Researcher: The target is a beta-lactamase-related domain-containing protein from Burkholderiaceae.

Target sequence: MKKRRISPEEFISKVNAELPRMPGYVHGMCVFLYPDGVDAAYASGYDVHPKSALTRGVVGYAASQVLFYFDVNPQISRVP

Starting nanobody, numbered sequentially along the chain: QVQLQESGGGLVQAGGSLRLSCAASGRTSSIFTMGWFRQAPGKEREFVAAVRWPDDSTYYADSVKGRFTISRDNAKNTVFLQMNSLKPEDTAVYYCAGRRSIHLSSDVDRYNYWGKGTQVTVSS

Here is the predicted structure of the unmutated complex.
């Protein structure tokens, strides 16, 4: 089954929608296009808030759910 | 490619209440902070209130604290300003504003998107 393509903006929207369903979710966790405040056309990646190992782990679950169904174009990665 | 549309302004007597709404449309998925500013004739645009999406944290100008409540509807990309105990000094054009940053700000220069404004007039 071929995956549908989504934009980086759609990707962060879908990841943010998945986050509350993930194990370890804490209210206020989110992803956003990097750098913070950037116009989507110039985003170089995405980041998590709050910046912690817990948030990165929970976001990892959510992002995996989205990437199972969608390809992100242009490609975008979580910043270190 | 983001549009903000205010509604709910009008004429109200001192001591009364109004509820403003701001609907965001277009490429809104990266707007994380929304707020309200106001501008009275002959004055600079001033901060009223802001809310951020991730945790619904809020921030209010001292002049409205305890009287105004900002809130939002996550499902509809809509922000509300409940204005109670209105005073003639609250008379202004109220502007909705949006910010791509996940951080609250009271600085007008930090907001990326603006509505056209809605008039609120408080009579004595």
């Amino acid at each position: 089954m071929k995956k549908r393509r989504i934009s980086p903006e759609e990707f962060i929207s879908k990841v943010n929608a998945e986050l509350p369903r993930m194990p370890g979710y804490v209210h206020g966790m989110c992803v956003f296009l990097y750098p913070d405040g950037v116009d989507a056309a110039y985003a170089s990646g995405y980041d998590v808030h709050p910046k912690s190992a817990l948030t990165r782990g929970v976001v990892g679950y959510a992002a995996s759910q989205v990437l199972f169904y969608f390809d992100v174009n242009p490609q975008i990665s979580r910043v270190p | 490619q983001v549009q903000l549309q205010e509604s709910g302004g009008g004429l109200v007597q001192a001591g009364g209440s109004l509820r403003l709404s701001c609907a965001a449309s277009g490429r809104t998925s990266s707007i994380f902070t929304m707020g309200w500013f106001r501008q009275a004739p002959g004055k600079e645009r001033e901060f009223v209130a802001a809310v951020r999406w991730p945790d619904d944290s809020t921030y209010y100008a001292d002049s409205v604290k305890g009287r105004f409540t900002i809130s939002r509807d996550n499902a509809k990309n809509t922000v509300f300003l409940q204005m109670n105990s209105l005073k003639p000094e609250d008379t202004a054009v109220y502007y909705c504003a949006g910010r791509r940053s996940i951080h609250l700000s009271s600085d007008v220069d930090r907001y990326n998107y603006w509505g056209k404004g809605t008039q609120v007039t408080v009579s004595s």

Modeller: Every structure and effect on binding here is a computed prediction, not a measurement.

Researcher: Should Arg27Ile + Arg100Lys be carried forward?

Modeller: There is no need; predicted binding is about the same, so the starting design remains the running best. In CDR1, position 27 loses its salt bridge to target Glu9. In CDR3, lysine keeps only part of arginine's hold on the target's Gly37–Asp39 loop. The pose shifts: binder Phe32 and Pro54 lose packing, while binder Ser30 gains hydrogen bonds to Glu9, which may compensate.

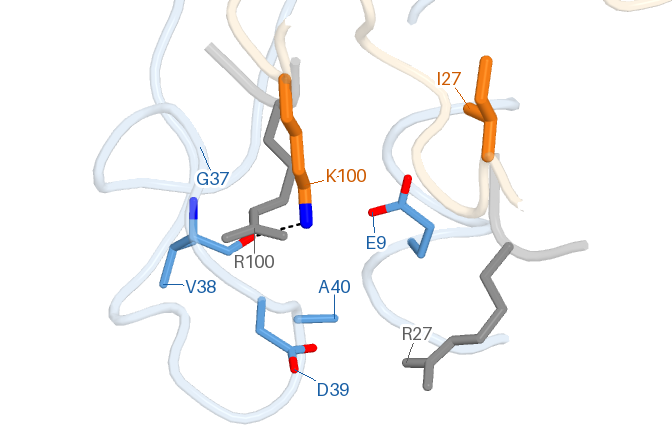
Arg27Ile + Arg100Lys by target Glu9 and Gly37–Ala40, with old side chains gray, new ones orange and target residues blue. Dashes in these pictures mark polar contacts in a single prediction; the text follows the consensus of the predictions, so the two can differ.

Researcher: Does Pro54Arg + Ile102Asp hurt binding?

Modeller: Yes, it is predicted to. Pro54 in CDR2 rested against target Gly28 and Cys30, and Ile102 in CDR3 against target Phe32 and His49. The variant cannot be placed reliably, but charged groups plausibly suit these packing sites poorly.

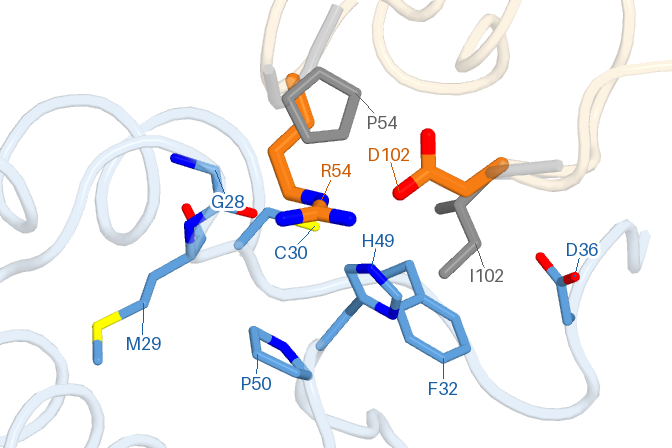
Pro54Arg + Ile102Asp laid onto the earlier pose, near target Gly28, Cys30, Phe32 and His49.

Researcher: What's the binding outcome of Phe32Arg + Arg100Ser?

Modeller: A predicted reduction, with no dependable pose. The binder's Phe32, in CDR1, lay against the target's own Phe32, and Arg100 hydrogen-bonded to the backbone of target Gly37 and Val38. Arginine cannot reproduce the aromatic pairing and serine has little reach, so either could be responsible.

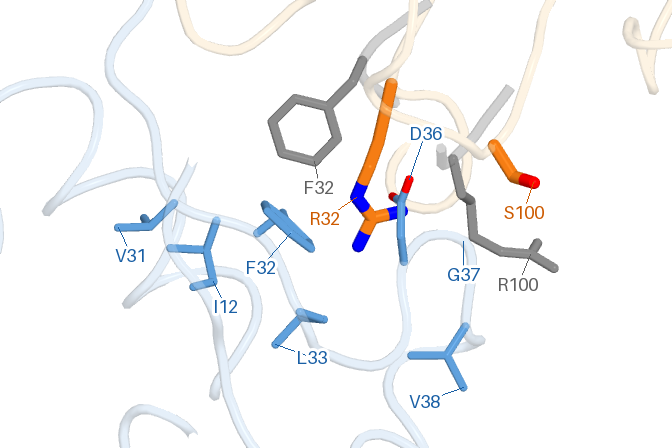
Phe32Arg + Arg100Ser near target Phe32, Gly37 and Val38.

Researcher: Does Ser30Gly + Asp55Phe + Ser101Gln favour or disfavour binding?

Modeller: It disfavours binding in the model. Ser30 only grazed target Ile12, but Asp55 made a backbone hydrogen bond with target His27, and Ser101 bonded to target Asp36. Larger side chains might crowd those two sites, though the new arrangement is too uncertain to tell.

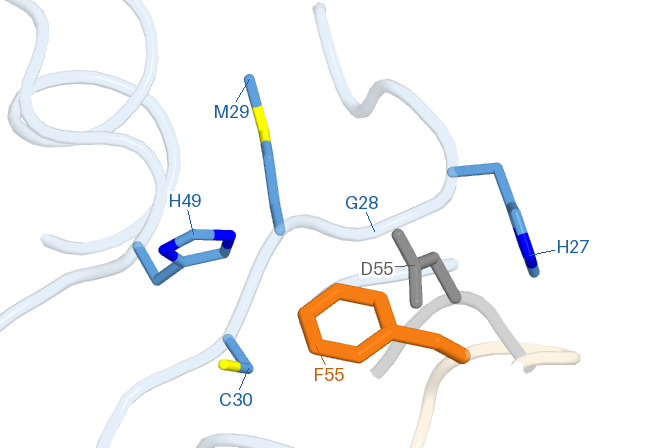
Asp55Phe near target His27, Gly28 and His49.

Researcher: How does Ser101His alone affect the favourability of binding?

Modeller: It is computed to go down, and no convincing pose emerges. This isolates position 101 in CDR3. Serine's small hydroxyl hydrogen-bonded to target Asp36; histidine can also donate a hydrogen bond, but its ring probably fits this loop less well.

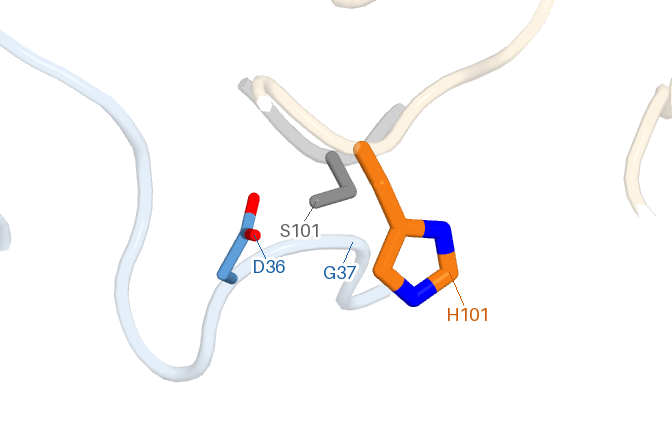
Ser101His beside target Asp36 and Gly37.

Researcher: Is the Asp109Glu variant likely to gain or lose affinity?

Modeller: Likely neither; predicted affinity holds, and the mutation is not kept. This CDR3 position has no consistent contact with the target as either residue, and the charge is unchanged.

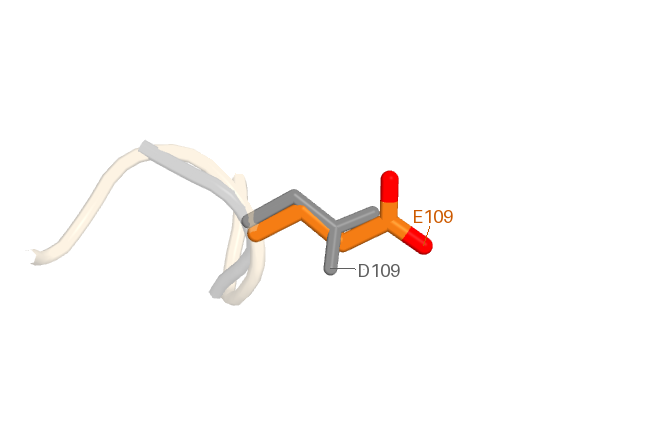
Asp109Glu, with no target residue close enough to draw.

Researcher: Is Ser101Asp + His103Tyr worth adopting?

Modeller: No; it is predicted to undermine binding severely. Ser101 bonded to target Asp36, which His103 only brushed. The variant's placement is unresolved, but a carboxylate at 101 would probably repel Asp36. The tyrosine's share cannot be separated.

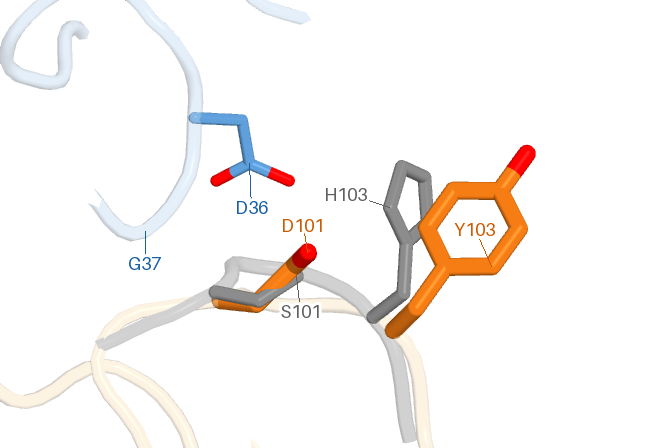
Ser101Asp + His103Tyr laid onto the earlier pose, beside target Asp36 and Gly37.

Researcher: Does His103Arg + Arg110Lys weaken binding?

Modeller: No, it is predicted to help, and this becomes the running best. Both positions are in CDR3. Arg103 just grazes target Asp36, as histidine did, and position 110 stays clear of the target. The contacts don't explain the gain.

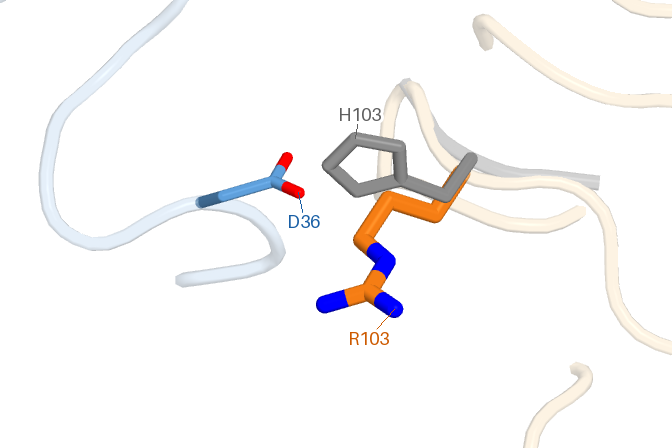
His103Arg near target Asp36.

Researcher: What does Ser30Ile do to binding on that design?

Modeller: No meaningful shift is predicted, so it is left out. In CDR1, serine skimmed target Glu9, Ile12 and Leu33. Isoleucine settles against Glu9 on the helix, without a clear benefit in this round.

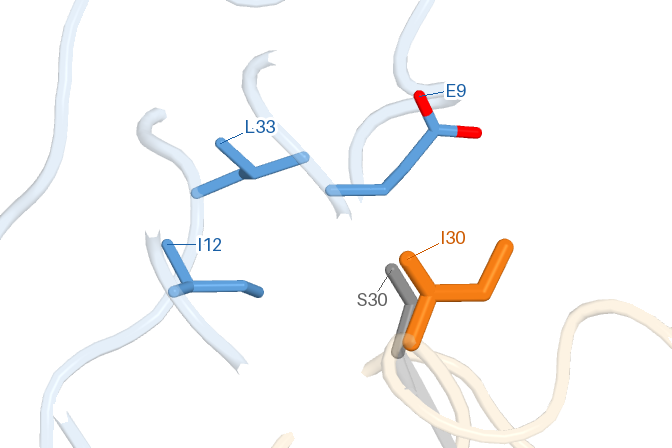
Ser30Ile near target Glu9, Ile12 and Leu33.

Researcher: Does Ile102Thr + Arg103Thr work for or against binding?

Modeller: Strongly against it, by prediction, leaving no trustworthy pose. Ile102 lay against target Phe32 and His49 and made a backbone hydrogen bond with Asp36, whereas Arg103 was marginal. Threonine keeps isoleucine's branching but is smaller and more polar, so lost hydrophobic packing is the likelier cause.

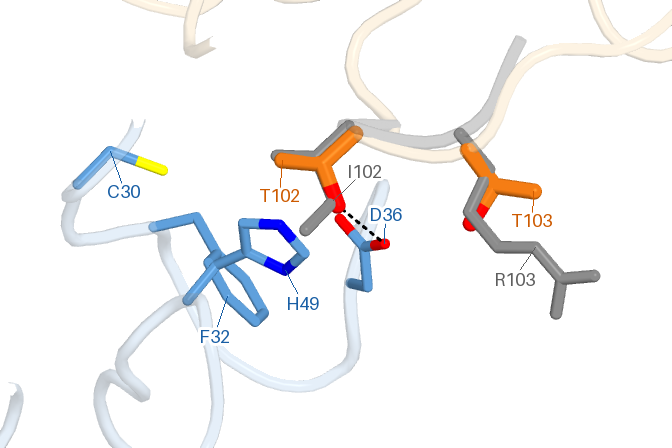
Ile102Thr + Arg103Thr near target Phe32, Asp36 and His49.

Researcher: How is the favourability of binding affected by Ser57Glu?

Modeller: It is essentially unaffected in the model, and the running best stands. Neither residue at this CDR2 position engages the target steadily, so the added charge has no evident partner.

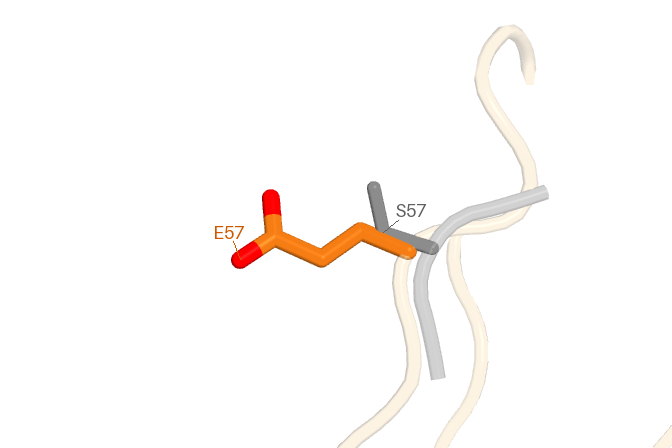
Ser57Glu, with no target residue within drawing range.

Researcher: Would Ser29Asn + Ser101His + Ile102Lys gain or lose affinity?

Modeller: It is expected to lose a great deal, and its position on the target is uncertain. Ser29 in CDR1 lay lightly along the target helix. Ser101His, already unfavourable alone, replaces the hydroxyl bonded to Asp36, while Lys102 brings charge to the site on target Phe32 and His49, possibly compounding the loss.

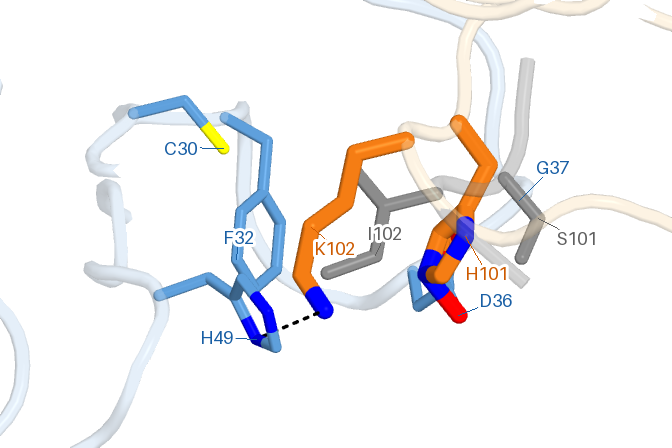
Ser101His + Ile102Lys near target Phe32, Asp36 and His49.

Researcher: Should Trp53Leu + Ser106Asp be carried forward?

Modeller: Yes; it boosts predicted binding and becomes the running best. Trp53 in CDR2 leaned on target Asn16 and Cys30, while leucine makes no lasting contact. Position 106 in CDR3 makes none before or after. The tryptophan's packing seems dispensable, but the contacts offer no reason for the improvement.

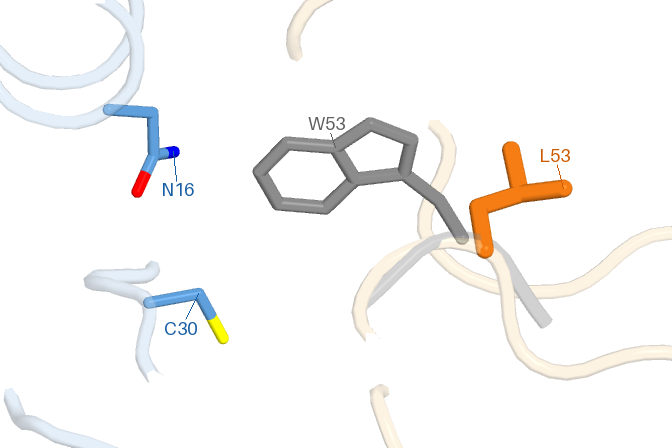
Trp53Leu near target Asn16 and Cys30.

Researcher: Does Pro54Asn + Ile102Arg hurt binding?

Modeller: Yes, heavily, according to a prediction that gives no reliable pose. Pro54 sat against target Cys30 and Ile102 against target His49, both on strands. As with Pro54Arg + Ile102Asp, two nonpolar residues turn polar. Neither charge has fared well at 102, though always alongside other mutations.

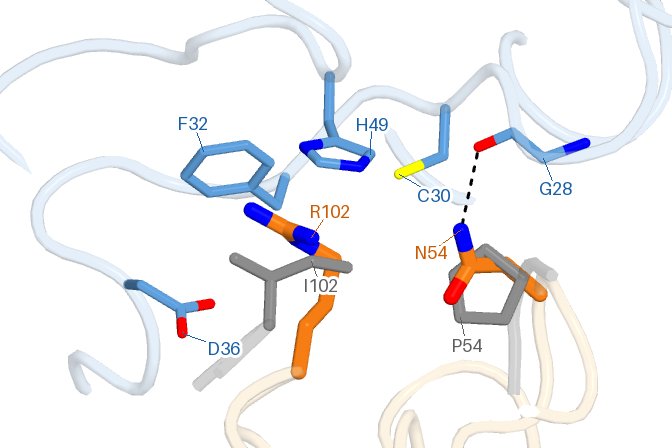
Pro54Asn + Ile102Arg near target Cys30, Phe32 and His49.

Researcher: What's the binding outcome of Ser30Ile on the current running best?

Modeller: A predicted improvement, making this the running best. Serine hardly reached target Glu9, and isoleucine nestles against it, presumably along the nonpolar stem of the glutamate. The same contact was neutral before Trp53Leu + Ser106Asp, so its value may depend on the surrounding sequence.

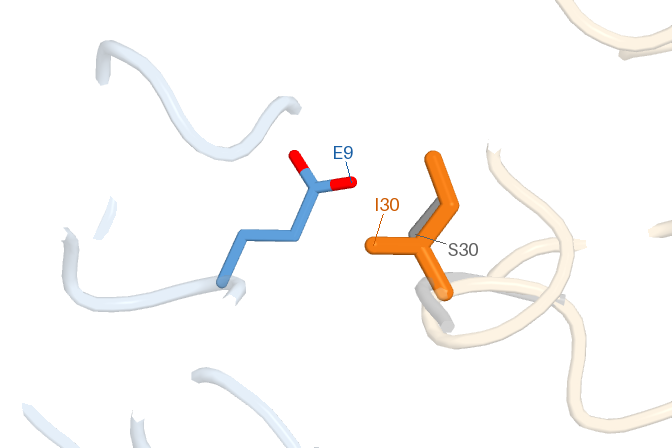
Ser30Ile beside target Glu9.

Researcher: Does Ile30Thr + Pro54Gly + Ser101Gly favour or disfavour binding?

Modeller: It greatly disfavours modelled binding. Thr30 still meets target Glu9. Gly54 trades packing on target Gly28 and Cys30 for a backbone hydrogen bond with His27, and Gly101 loses the bond to Asp36. Binder Phe32 and Arg100 also lose packing, on target Ile12 and Val38 respectively.

Binder Arg99 gains a salt bridge to Asp36, and Arg103 a backbone hydrogen bond, but these apparently cannot compensate. The two glycines may also loosen the loops.

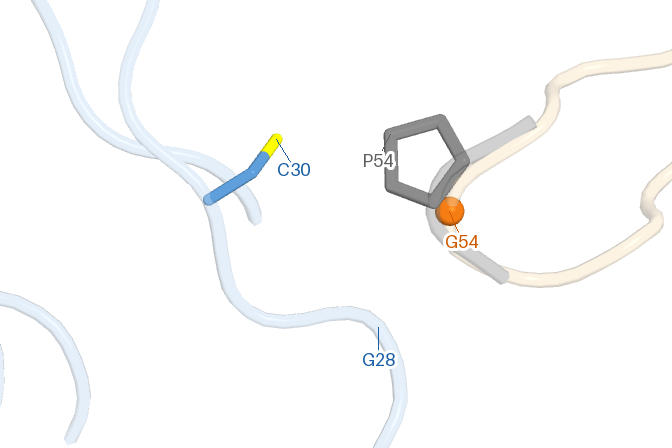
Pro54Gly near target Gly28 and Cys30.

Researcher: What happens to the favourability of binding with Ser29Tyr + Asp56Glu?

Modeller: It goes down in the prediction. Tyrosine extends position 29's contact from target Ser13 to Glu9 as well, and position 56 in CDR2 remains at the fringe of target His27. However, Arg100 loses its hydrogen bond to the Val38 backbone and its packing on Asp39. That loss on the target loop may outweigh the gain on the helix.

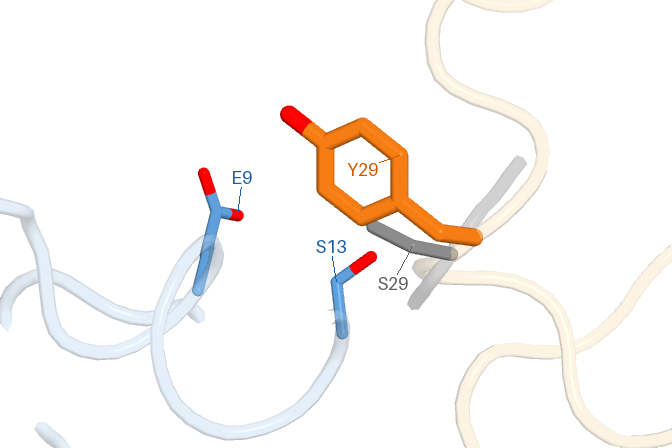
Ser29Tyr beside target Glu9 and Ser13.

Researcher: Is Phe32Ile + Asp55Asn likely to gain or lose affinity?

Modeller: It is predicted to lose much of it, with no settled pose. Binder Phe32 spanned target Ile12 and Phe32, and isoleucine, though hydrophobic, lacks its broad ring. Asp55 lay loosely by target His27, Gly28 and His49, and asparagine removes its charge. Either change could matter.

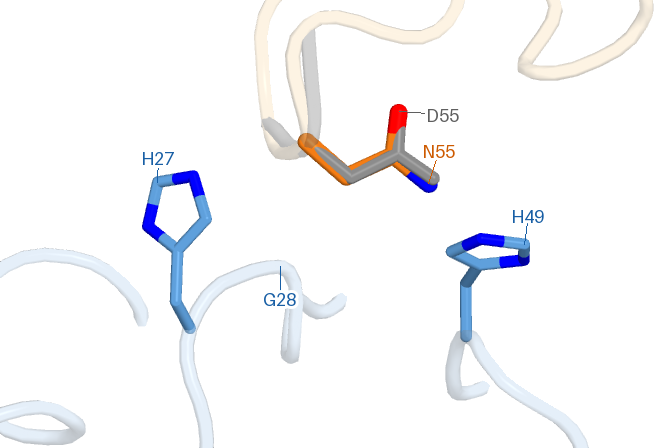
Asp55Asn laid onto the earlier pose, near target His27, Gly28 and His49.

Researcher: Is Asp56Gly + Arg103Glu + Asp109Glu worth adopting?

Modeller: Yes; predicted binding improves, and it becomes the running best. Gly56 gives up a faint contact with target His27, Glu103 still only skims target Asp36, and Glu109 stays off the target. In CDR2, Pro54 loses contact with target Gly28, but Arg52 now rests on target His49 and Asp55 hydrogen-bonds to it.

Glycine may let that loop readjust, though no mutation can be credited separately. Since the charge at 103 is reversed, attraction to Asp36 seems unnecessary there.

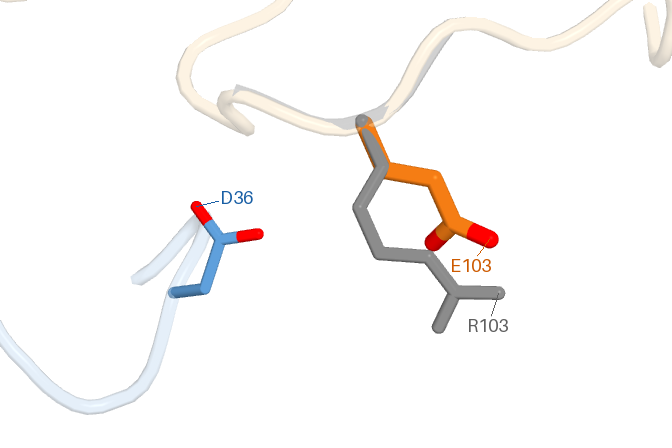
Arg103Glu near target Asp36.

Researcher: Which design is best overall?

Modeller: The one from that round, with a confidently modelled interface and predicted binding far better than the start. It carries Ser30Ile + Trp53Leu + Asp56Gly + His103Glu + Ser106Asp + Asp109Glu + Arg110Lys.

Final sequence: QVQLQESGGGLVQAGGSLRLSCAASGRTSIIFTMGWFRQAPGKEREFVAAVRLPDGSTYYADSVKGRFTISRDNAKNTVFLQMNSLKPEDTAVYYCAGRRSIELSDDVEKYNYWGKGTQVTVSS

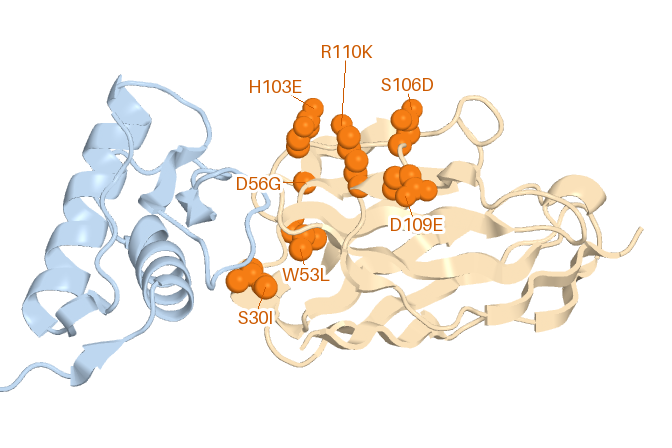
The final complex, with the target pale blue, the binder pale orange and side chains that differ from the start as orange spheres.

Researcher: What does this target want from a binder?

Modeller: In CDR3, the predictions favour a small hydroxyl at 101 for target Asp36 and hydrophobic isoleucine at 102 against target Phe32 and His49. A long, basic residue at 100 reaches the backbone of the target's Gly37–Val38 loop.

In CDR1, they favour an aromatic ring at 32 against target Ile12, Val31 and Phe32, and isoleucine at 30 against Glu9. Arg27 forms a salt bridge with Glu9, though one variant held its own without it. In CDR2, Pro54 rests on target Cys30, while Arg52 and Asp55 engage His49.

The predictions argue against enlarging Ser101 or removing its hydroxyl, putting polar or charged residues at 54 or 102, and losing the ring at 32. Of these, only Ser101His was tested alone, so the rest is inferred from combinations. The gains came from changes at the edge of the interface or beyond it, with the central residues left intact.